The target was a bacterial HPr family phosphocarrier protein.

Target sequence: MREITYVLKAPMGLHGRPAGLLAGAAGKYKCAIEVGSPAKMVNAKRVIGVMALTLKQGNEVTMTFDGDDEEAAAAFFADFLEKNV

Starting antibody Fv, with the heavy and light chains each numbered sequentially: VH: DVQLQESGPSLVKPSQTLSLTCSVTGDLVKNNIWSWIRKFPGNRLEYMGFVTPSGGAYYNPSLKSRISITRDTSKNQYYLDLNSVTTEDTATYYCANEALPYWGQGTLVTVSA VL: DIVLTQSPATLSVTPGNSVSLSCRASQSVFRNLHWYQQKSHESPRLLIKYADELESGIPSRFSGSGSGTDFTLSINSVETEDFGMYFCQQRVQVPLTFGGGTKLEIK

Predicted structure:
């Protein structure tokens, strides 16, 4: 299992367009991908679940990756978060 | 197992508000995300919106000024209100859990003078 | 909104033959594409999740493939209970959208 953390910098946080892009990109990987905070983690592939987290600018987001392609997914999402949120 | 059941009027007049109830058993409304979906004559499906565990809602922009989705966690129900209906709102309305696979049976609502 | 175009609109088949149904998206939906079956007077039934993951309880004669913009639902050796409507749905961008459907009917 791999884990990454990131502090959201985007004014919209993890909402709207970024949530859709995150869910779409997560769908490319076979591993289980979760996103959220330690208190509440959701399936990153479900755009509506991601939106419902209501994570804002300045919040720390955690992503976890568990499965055969977890290393590739973690590397991709580390870059994704920097570029999009 | 989770069961969803739509209830409400089968006939509504133009310009009135269409109000439907979804009753949930086997799960708690407060714990999940719940959706409304409708199917028009001619088999076109439209995702209308959802309500979250926190009580927030999302509405399809095509319906934004006319739609409200709410819940009552003490009754384990959630609701659809669609204002200012026209004959084009005639459809079968489904409630469903967002995470799948549970759908209600659907209820046909006809909008007619 | 992401538009999903299903073809053909109607597909006539003799039981025992195999068919493929197409769903094309107006922009990439990655693998976030689900397939549903709806028989007359019933609610939609989930068949395939995430382009190719068979839902629990669905017969193995159903399969899905594709990614990005082009997706296929295949039914190997169609049975009489398979006739009805088939819809694809993208779940990557709100509002979630459905295709226009393919009617599978007996030849």
């Amino acid at each position: 299992m791999r884990e990454i953390t990131y502090v959201l910098k985007a004014p919209m946080g993890l909402h709207g367009r970024p949530a859709g892009l995150l869910a779409g990109a997560a769908g490319k990987y076979k591993c289980a991908i979760e996103v959220g905070s330690p208190a509440k983690m959701v399936n990153a592939k479900r755009v509506i679940g991601v939106m419902a987290l209501t994570l804002k600018q300045g919040n720390e987001v955690t992503m976890t990756f568990d499965g055969d392609d977890e290393e590739a997914a973690a590397a991709f999402f580390a870059d994704f978060l920097e570029k999009n949120v | 197992d989770v069961q969803l059941q739509e209830s409400g009027p089968s006939l509504v007049k133009p310009s009135q508000t269409l109000s439907l109830t979804c009753s949930v058993t086997g799960d708690l409304v407060k714990n999940n995300i719940w959706s409304w979906i409708r199917k028009f004559p001619g088999n076109r499906l439209e995702y209308m919106g959802f309500v979250t565990p926190s009580g927030g809602a999302y509405y399809n922009p095509s319906l934004k000024s006319r739609i409200s989705i709410t819940r009552d966690t003490s009754k384990n129900q959630y609701y659809l209100d669609l204002n200012s209906v026209t004959t084009e709102d005639t459809a079968t309305y489904y409630c469903a859990n967002e995470a799948l696979p549970y759908w209600g049976q659907g209820t046909l609502v006809t909008v007619s003078a | 909104d992401i538009v999903l175009t299903q073809s053909p609109a109607t597909l006539s088949v003799t039981p025992g033959n195999s068919v493929s149904l197409s769903c094309r998206a107006s922009q990439s939906v990655f693998r976030n594409l689900h397939w549903y079956q709806q028989k007359s007077h019933e609610s939609p039934r989930l068949l395939i999740k995430y382009a190719d993951e068979l839902e629990s309880g669905i017969p193995s004669r159903f399969s899905g493939s594709g990614s990005g913009t082009d997706f296929t639902l295949s039914i190997n050796s169609v049975e009489t209970e398979d006739f009805g409507m088939y819809f694809c749905q993208q779940r990557v961008q709100v509002p979630l959208t459905f295709g226009g459907g393919t009617k599978l009917e007996i030849k």

All structures and binding outcomes described here were computed, and none was tested by experiment.

The first variant combined heavy I33V, Y58L and A99F with light R31K. Heavy Ile33 had packed on target Ile48, heavy Tyr58 had no steady contact, and heavy Ala99 had grazed target Arg46. Light Arg31 had rested on target Gly27 and Lys28, near the like charge of Lys30. The result was a large fall in predicted binding relative to the starting design, which remained the parent. The variant could not be placed reliably on the target, so its contacts were unknown and no single edit could be blamed.

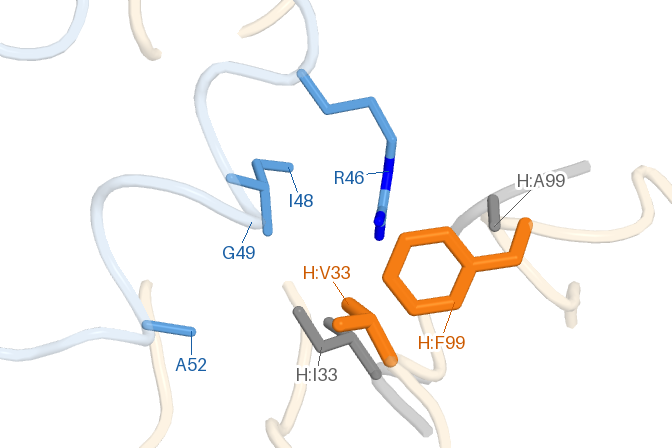
Heavy I33V and A99F, with the variant laid onto the parent's pose, near target Arg46, Ile48, Gly49 and Ala52 (old side chains gray, new ones orange, target residues blue). Dashes in these pictures mark polar contacts in a single prediction; only those that persist from model to model count as bonds in the text.

Heavy P53D replaced a CDR-H2 proline that had no steady contact with the target. Predicted binding went up against the parent. Asp53 formed a salt bridge with target Lys40, and neighboring heavy Thr52 settled against target Ala52, while light Phe30 lost its packing on target Lys28. The carboxylate probably helped by giving a loop lysine on the target an opposite charge to pair with. This variant became the parent.

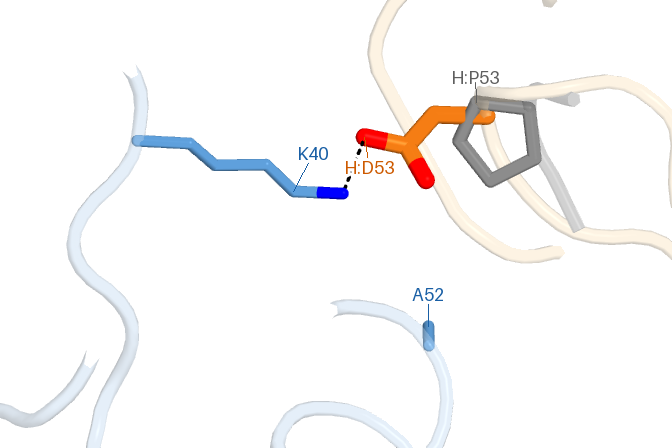
Heavy P53D with target Lys40 and Ala52.

The next variant carried light R31Y, N32Q, E55D and R91E. In CDR-L1, Arg31 had packed on target Gly27 close to Lys30, and Asn32 had hydrogen-bonded to the backbone of target Lys45. Light Glu55 had no steady contact, and light Arg91 had only brushed target Val47. Upon these edits, the complex was predicted to form more readily.

Light Tyr31 packed on target Gly27 and Lys28, without the like-charge pairing. The longer light Gln32 hydrogen-bonded to the backbones of target Ala23 and Lys45 and packed on Ala23 and Gly24. Light Glu91 lay against target Arg46 and formed a salt bridge with it, whereas light Asp55 made no steady contact. Heavy Glu98 also gained a backbone hydrogen bond with target Arg46. Removing positive charge and adding an acid plausibly suited this basic surface, although the contributions could not be separated. All four edits were carried forward in the new parent.

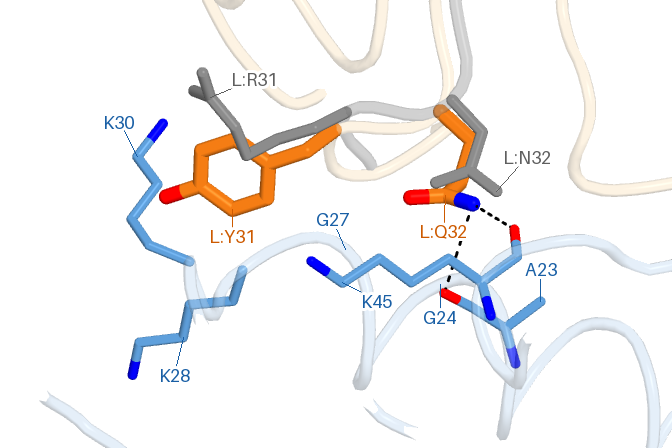
Light N32Q and R31Y with target Ala23, Gly24, Gly27, Lys28, Lys30 and Lys45.

Heavy N31S changed a CDR-H1 asparagine that had no steady contact with the target. With this edit, binding was expected to stay about level with the parent. The serine made no steady contact either, so exchanging one small polar side chain for another here probably mattered little. The edit was not kept.

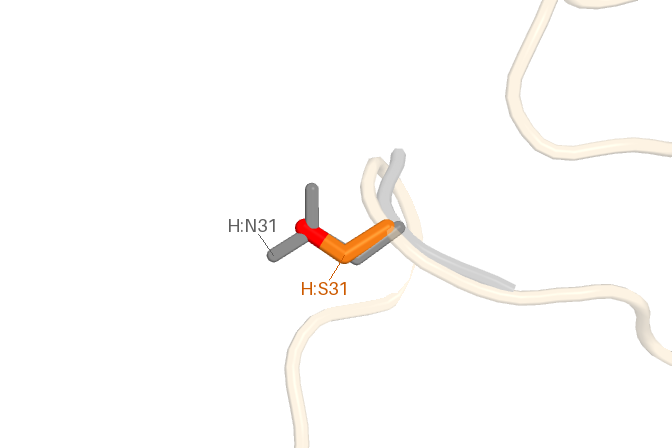
Heavy N31S, with no target residue close enough to be drawn.

Heavy D53I replaced the aspartate that formed the salt bridge with target Lys40. The edit was expected to lower affinity for the target. Isoleucine made only glancing contact with the lysine and offered it no opposite charge. Together with the earlier proline, this suggested that the value of the position lay in the charge pair, and heavy Asp53 was retained.

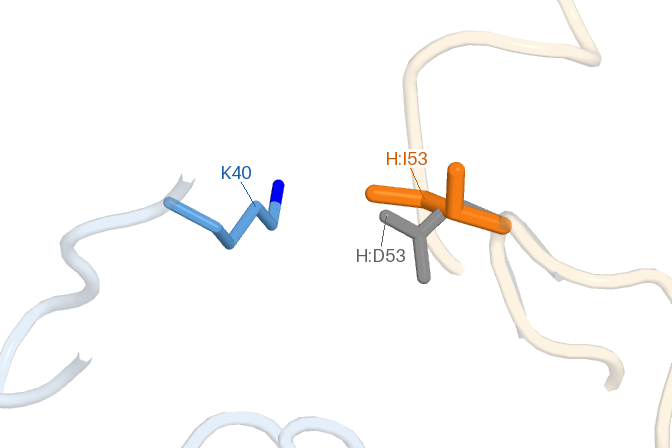
Heavy D53I with target Lys40.

Another variant combined heavy I33V and F50Y with light Y31T and L96G. Heavy Ile33, heavy Phe50 and light Leu96 had all packed on target Ile48, and light Tyr31 had covered target Gly27 and Lys28. Taken together, the edits caused a large deterioration in predicted binding, and the parent was kept.

Heavy Tyr50 still packed on target Ile48, but heavy Val33 only skimmed Ile48 and Ala52, and light Gly96 had no steady contact. Light Thr31 scarcely reached target Gly24 and Gly27, and light Asp52 lost its salt bridge with target Lys30. Shrinking the side chains around the target's hydrophobic Ile48 was a likely cause, though its effect could not be separated from the loss of the light Tyr31 ring.

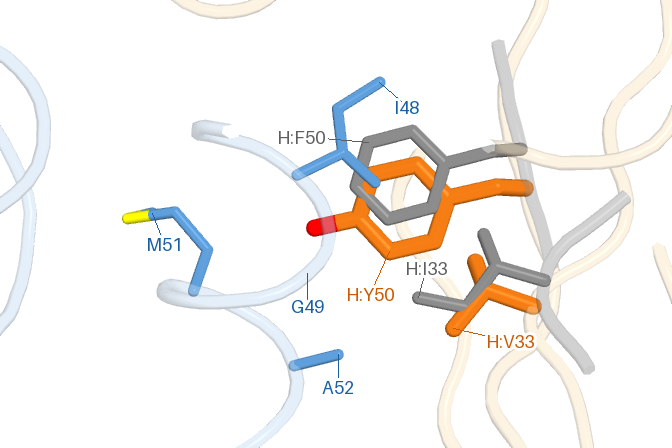
Heavy I33V and F50Y with target Ile48, Gly49, Met51 and Ala52.

Light Y31I, made alone, replaced the tyrosine lying on target Gly27 and Lys28. Modelled binding was down against the parent. The isoleucine packed on Gly27 only, while light Phe30 picked up the contact with Lys28. Light Gln32 no longer packed on target Ala23, and the salt bridge between light Asp52 and target Lys30 was lost. A flat ring probably fitted this stretch of helix better than a branched side chain, since glycine leaves the backbone exposed and lysine offers a long aliphatic stem. Light Tyr31 stayed.

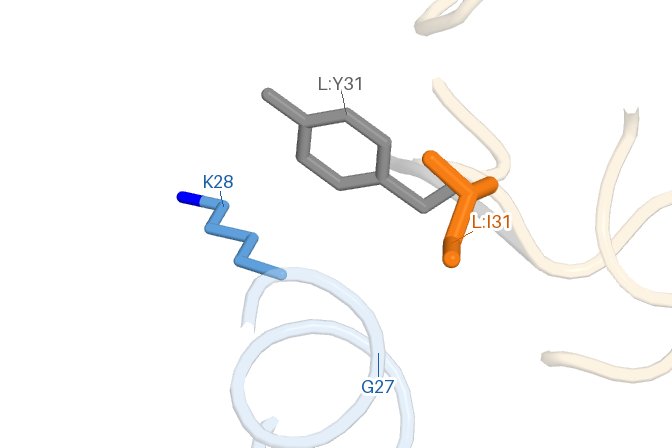
Light Y31I with target Gly27 and Lys28.

Light Y50I changed the CDR-L2 tyrosine that packed on target Lys45. Upon this edit, the complex was predicted to form much less readily, and the parent was unchanged. The isoleucine hardly touched Lys45, and heavy Glu98 lost both its backbone hydrogen bond with target Arg46 and its packing on Ile48. New packing of heavy Tyr58 on target Met51 and of light Phe30 on target Lys28 did not compensate. Hydrophobic character alone apparently could not replace the reach and broad face of the ring.

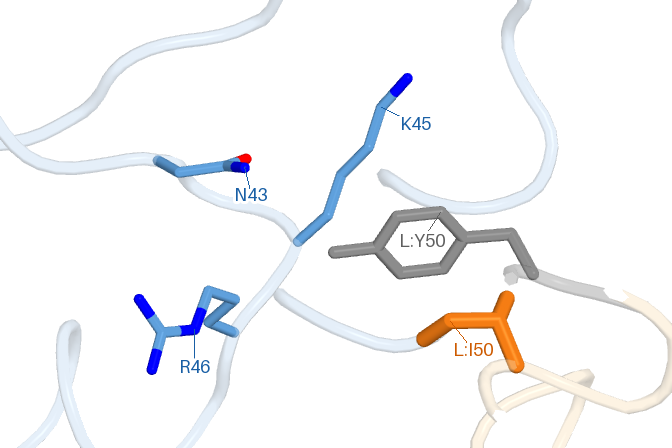
Light Y50I with target Asn43, Lys45 and Arg46.

Light Y50A put a methyl side chain in place of the same tyrosine on target Lys45. Binding of this variant was expected to decrease relative to the parent, though less severely than with isoleucine. The alanine only grazed target Lys30. Light Gln32 shifted its packing from target Ala23 and Gly24 to Gly27, and light Val92 came away from target Gly20. Heavy Tyr58 and light Phe30 again gained contacts with target Met51 and Lys28, respectively. Losing the ring against Lys45 was once more the likely cost, and the edit was dropped.

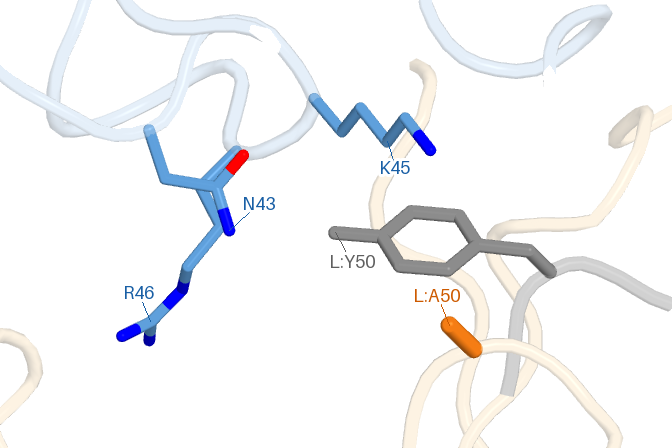
Light Y50A with target Asn43, Lys45 and Arg46.

Light V92I enlarged a CDR-L3 valine that packed on target Gly20. The edit was expected to leave affinity essentially intact. Isoleucine packed on the same glycine, so the extra carbon seemed to be tolerated without adding anything useful. The parent kept its valine.

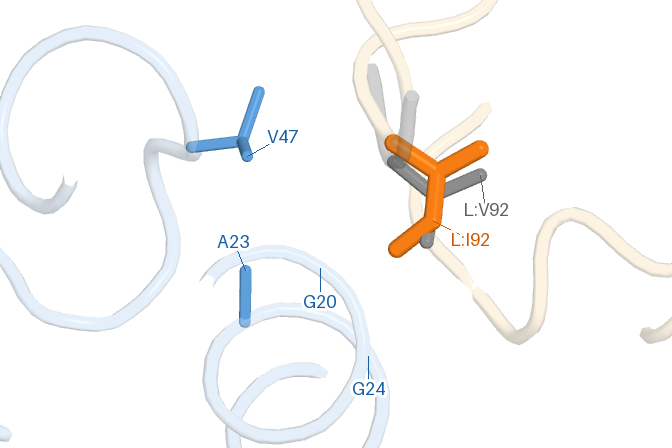
Light V92I with target Gly20, Ala23, Gly24 and Val47.

Light Y50V substituted valine for the tyrosine packed on target Lys45. The outcome was a large drop in predicted binding, and the tyrosine was retained. Valine made only marginal contact with target Gly27. Light Gln32 lost its hydrogen bond to the backbone of target Ala23, and light Asp52 lost its salt bridge with target Lys30. None of the three aliphatic replacements preserved the packing on Lys45, which probably explained their shared decline. The two β-branched residues fared worse than alanine, perhaps because bulk near the backbone imposed a further penalty.

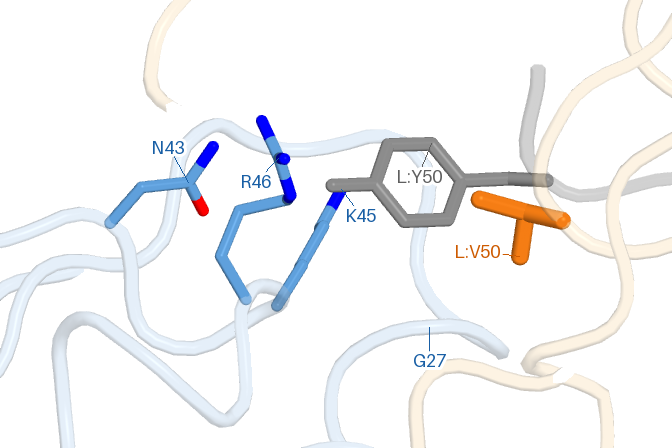
Light Y50V with target Gly27, Asn43, Lys45 and Arg46.

Heavy S54N and A99D were next combined with light Y31S and V92L. Heavy Ser54 had no steady contact, and heavy Ala99 had made a backbone hydrogen bond with target Arg46. Light Tyr31 had packed on target Gly27 and Lys28, and light Val92 on target Gly20. Predicted binding fell below that of the parent, and none of the edits was kept.

Light Leu92 preserved the Gly20 contact, but heavy Asn54, heavy Asp99 and light Ser31 only brushed target Ala52, Arg46 and Gly27, respectively. Notably, placing an acid near the arginine did not produce a salt bridge. Loss of the light Tyr31 ring and of the hydrogen bond at heavy position 99 may both have contributed.

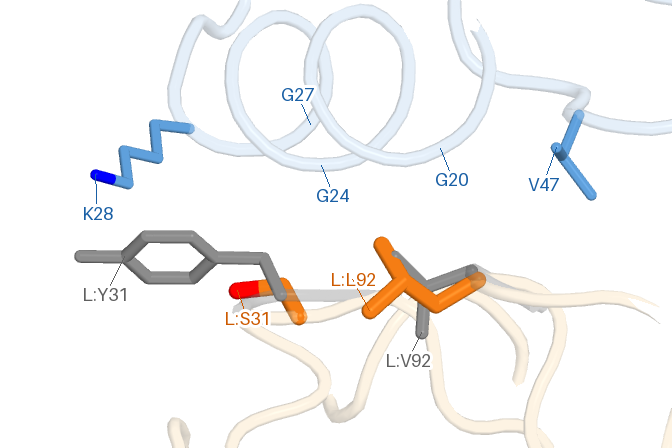
Light V92L and Y31S with target Gly20, Gly24, Gly27, Lys28 and Val47.

A further variant carried heavy G56K with light Y31R, Q32L and E91Q. Heavy Gly56 had no steady contact, and light Tyr31 had lain on target Gly27 and Lys28. Light Gln32 had hydrogen-bonded to the backbones of target Ala23 and Lys45 while packing on Ala23 and Gly24. Light Glu91 had both packed and paired with target Arg46. With these edits, the modelled complex formed less readily, and the parent stood.

Heavy Lys56 made no steady contact, and light Arg31 packed only on target Gly27. Light Leu32 and Gln91 kept their packing but lost the hydrogen bonds and the salt bridge, respectively. Heavy Tyr58 gained packing on target Met51. The lost polar interactions and a more positive binder facing a basic surface were both plausible causes, though neither was isolated.

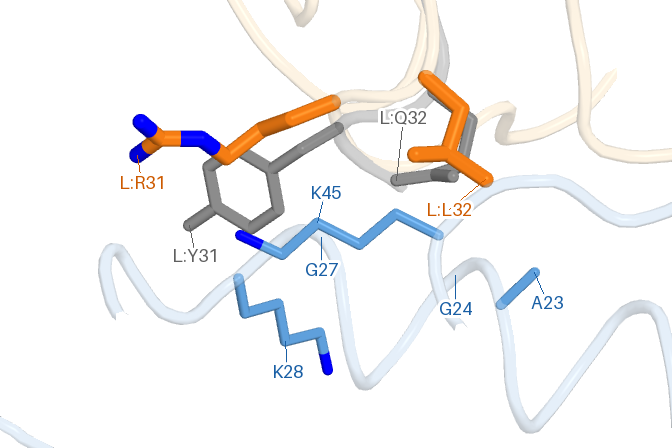
Light Q32L and Y31R with target Ala23, Gly24, Gly27, Lys28 and Lys45.

Light Y31R and Q32L were also combined with heavy S54T and A99G. As before, light Tyr31 had covered target Gly27 and Lys28, and light Gln32 had linked the backbones of target Ala23 and Lys45. Heavy Ser54 had no steady contact, and heavy Ala99 had its backbone hydrogen bond with target Arg46. Binding was expected to decrease relative to the parent, which was kept.

Light Arg31 packed on target Gly27 and Lys30, bringing like charges together. Light Leu32 packed on target Ala23, Gly27 and Lys45, but its side chain could not hydrogen-bond. Heavy Thr54 had no steady contact, and heavy Gly99 hardly reached target Arg46. Heavy Glu98 lost its backbone hydrogen bond with that arginine, and light Val92 left target Gly20. Light Phe30 gained packing on target Lys28, and light Tyr50 a hydrogen bond to target Asn43. The decline of both variants sharing the CDR-L1 edits cast suspicion on that pair, although other edits accompanied it each time.

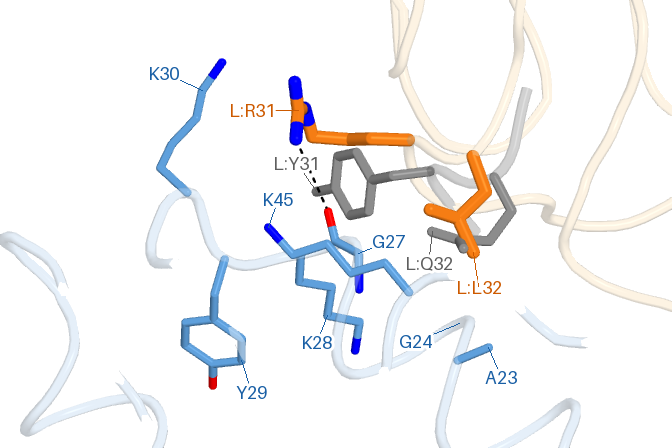
Light Q32L and Y31R with target Ala23, Gly24, Gly27, Lys28, Tyr29, Lys30 and Lys45.

Heavy P101D replaced a CDR-H3 proline that had no steady contact with the target. The edit was expected to raise affinity, and this variant became the parent. Asp101 made no steady contact itself, but its surroundings changed. Heavy Ala99 now packed on target Arg46, and light Tyr50 hydrogen-bonded to it. Heavy Glu98 lost its salt bridge and backbone hydrogen bond with that arginine, as well as its packing on target Ile48. These exchanges did not clearly explain the gain. Removing the proline may have let the loop settle differently, or the added negative charge may have favored the basic target from a distance.

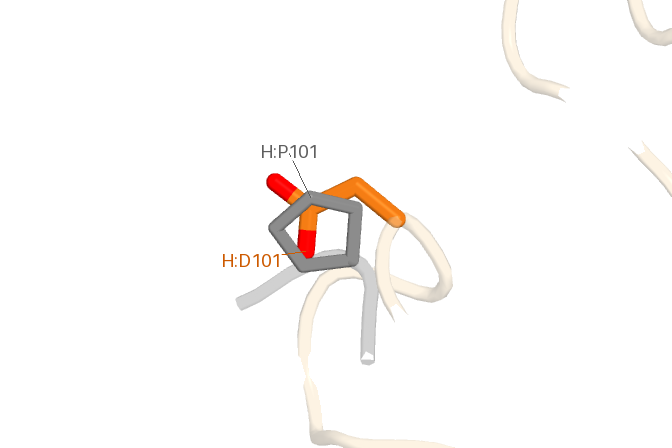
Heavy P101D, with no target residue close enough to be drawn.

Light E53K reversed the charge of a CDR-L2 glutamate that formed a salt bridge with target Lys30. Here, predicted binding deteriorated, and the edit was not kept. The lysine had no steady contact. Light Gln32 lost its hydrogen bond and packing with target Ala23, and heavy Ala99 lost its packing on target Arg46. Heavy Ile33 gained packing on target Ala52, and heavy Tyr47 and Glu98 on target Ile48, without making up the difference. Replacing an attractive charge pair with like charges was the likely cause.

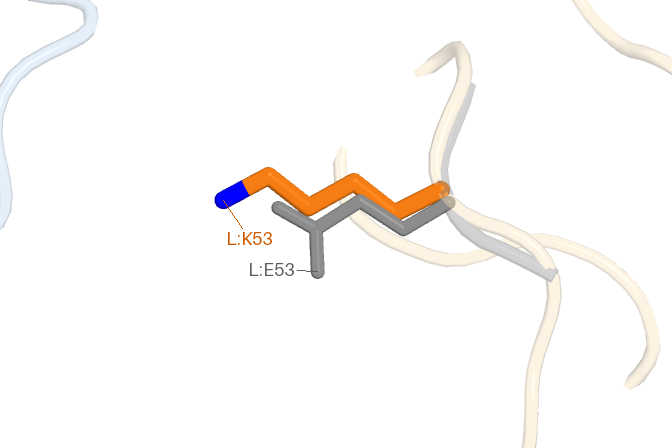
Light E53K, with the parent laid onto the variant's pose and no target residue close enough to be drawn.

The best design overall carried heavy P53D and P101D with light R31Y, N32Q, E55D and R91E. It was predicted to bind far better than the starting design, and its interface was modelled with confidence.

Final sequence: VH: DVQLQESGPSLVKPSQTLSLTCSVTGDLVKNNIWSWIRKFPGNRLEYMGFVTDSGGAYYNPSLKSRISITRDTSKNQYYLDLNSVTTEDTATYYCANEALDYWGQGTLVTVSA VL: DIVLTQSPATLSVTPGNSVSLSCRASQSVFYQLHWYQQKSHESPRLLIKYADELDSGIPSRFSGSGSGTDFTLSINSVETEDFGMYFCQQEVQVPLTFGGGTKLEIK

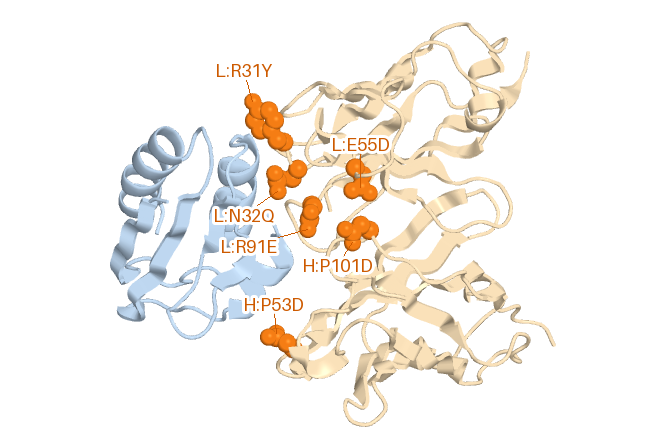
The whole final complex, with the target in pale blue, the binder in pale orange and the side chains that differ from the start as orange spheres.

Overall, the predictions favored a binder that met the target's basic residues with acids. Heavy Asp53 paired with target Lys40, light Asp52 and Glu53 with target Lys30, and light Glu91 with target Arg46. Single edits supported the acids at position 53 of both chains. Heavy Asp101 was also favored, apparently through an indirect effect.

The predictions further favored tyrosine at light position 31, against target Gly27 and Lys28, and at light position 50, where it packed on target Lys45 and hydrogen-bonded to Arg46. Glutamine at light position 32 supplied an amide for the backbones of target Ala23 and Lys45, though it was never changed alone. Target Ile48 was enclosed by hydrophobic heavy Ile33 and Phe50 and light Val94 and Leu96. Light Phe30 rested on target Leu21 and Gly24, and valine or isoleucine at light position 92 served equally on target Gly20. Heavy Glu98 and Ala99 packed on target Arg46, with Glu98 also hydrogen-bonding to the backbone of target Gly49.

The clearest changes to avoid were aliphatic replacements for either light-chain tyrosine, removal of the acid facing target Lys40, and a positive charge in place of the acid facing target Lys30. On the weaker evidence of combined edits, the predictions also disfavored smaller side chains around target Ile48 and the loss of polar interactions at light positions 32 and 91.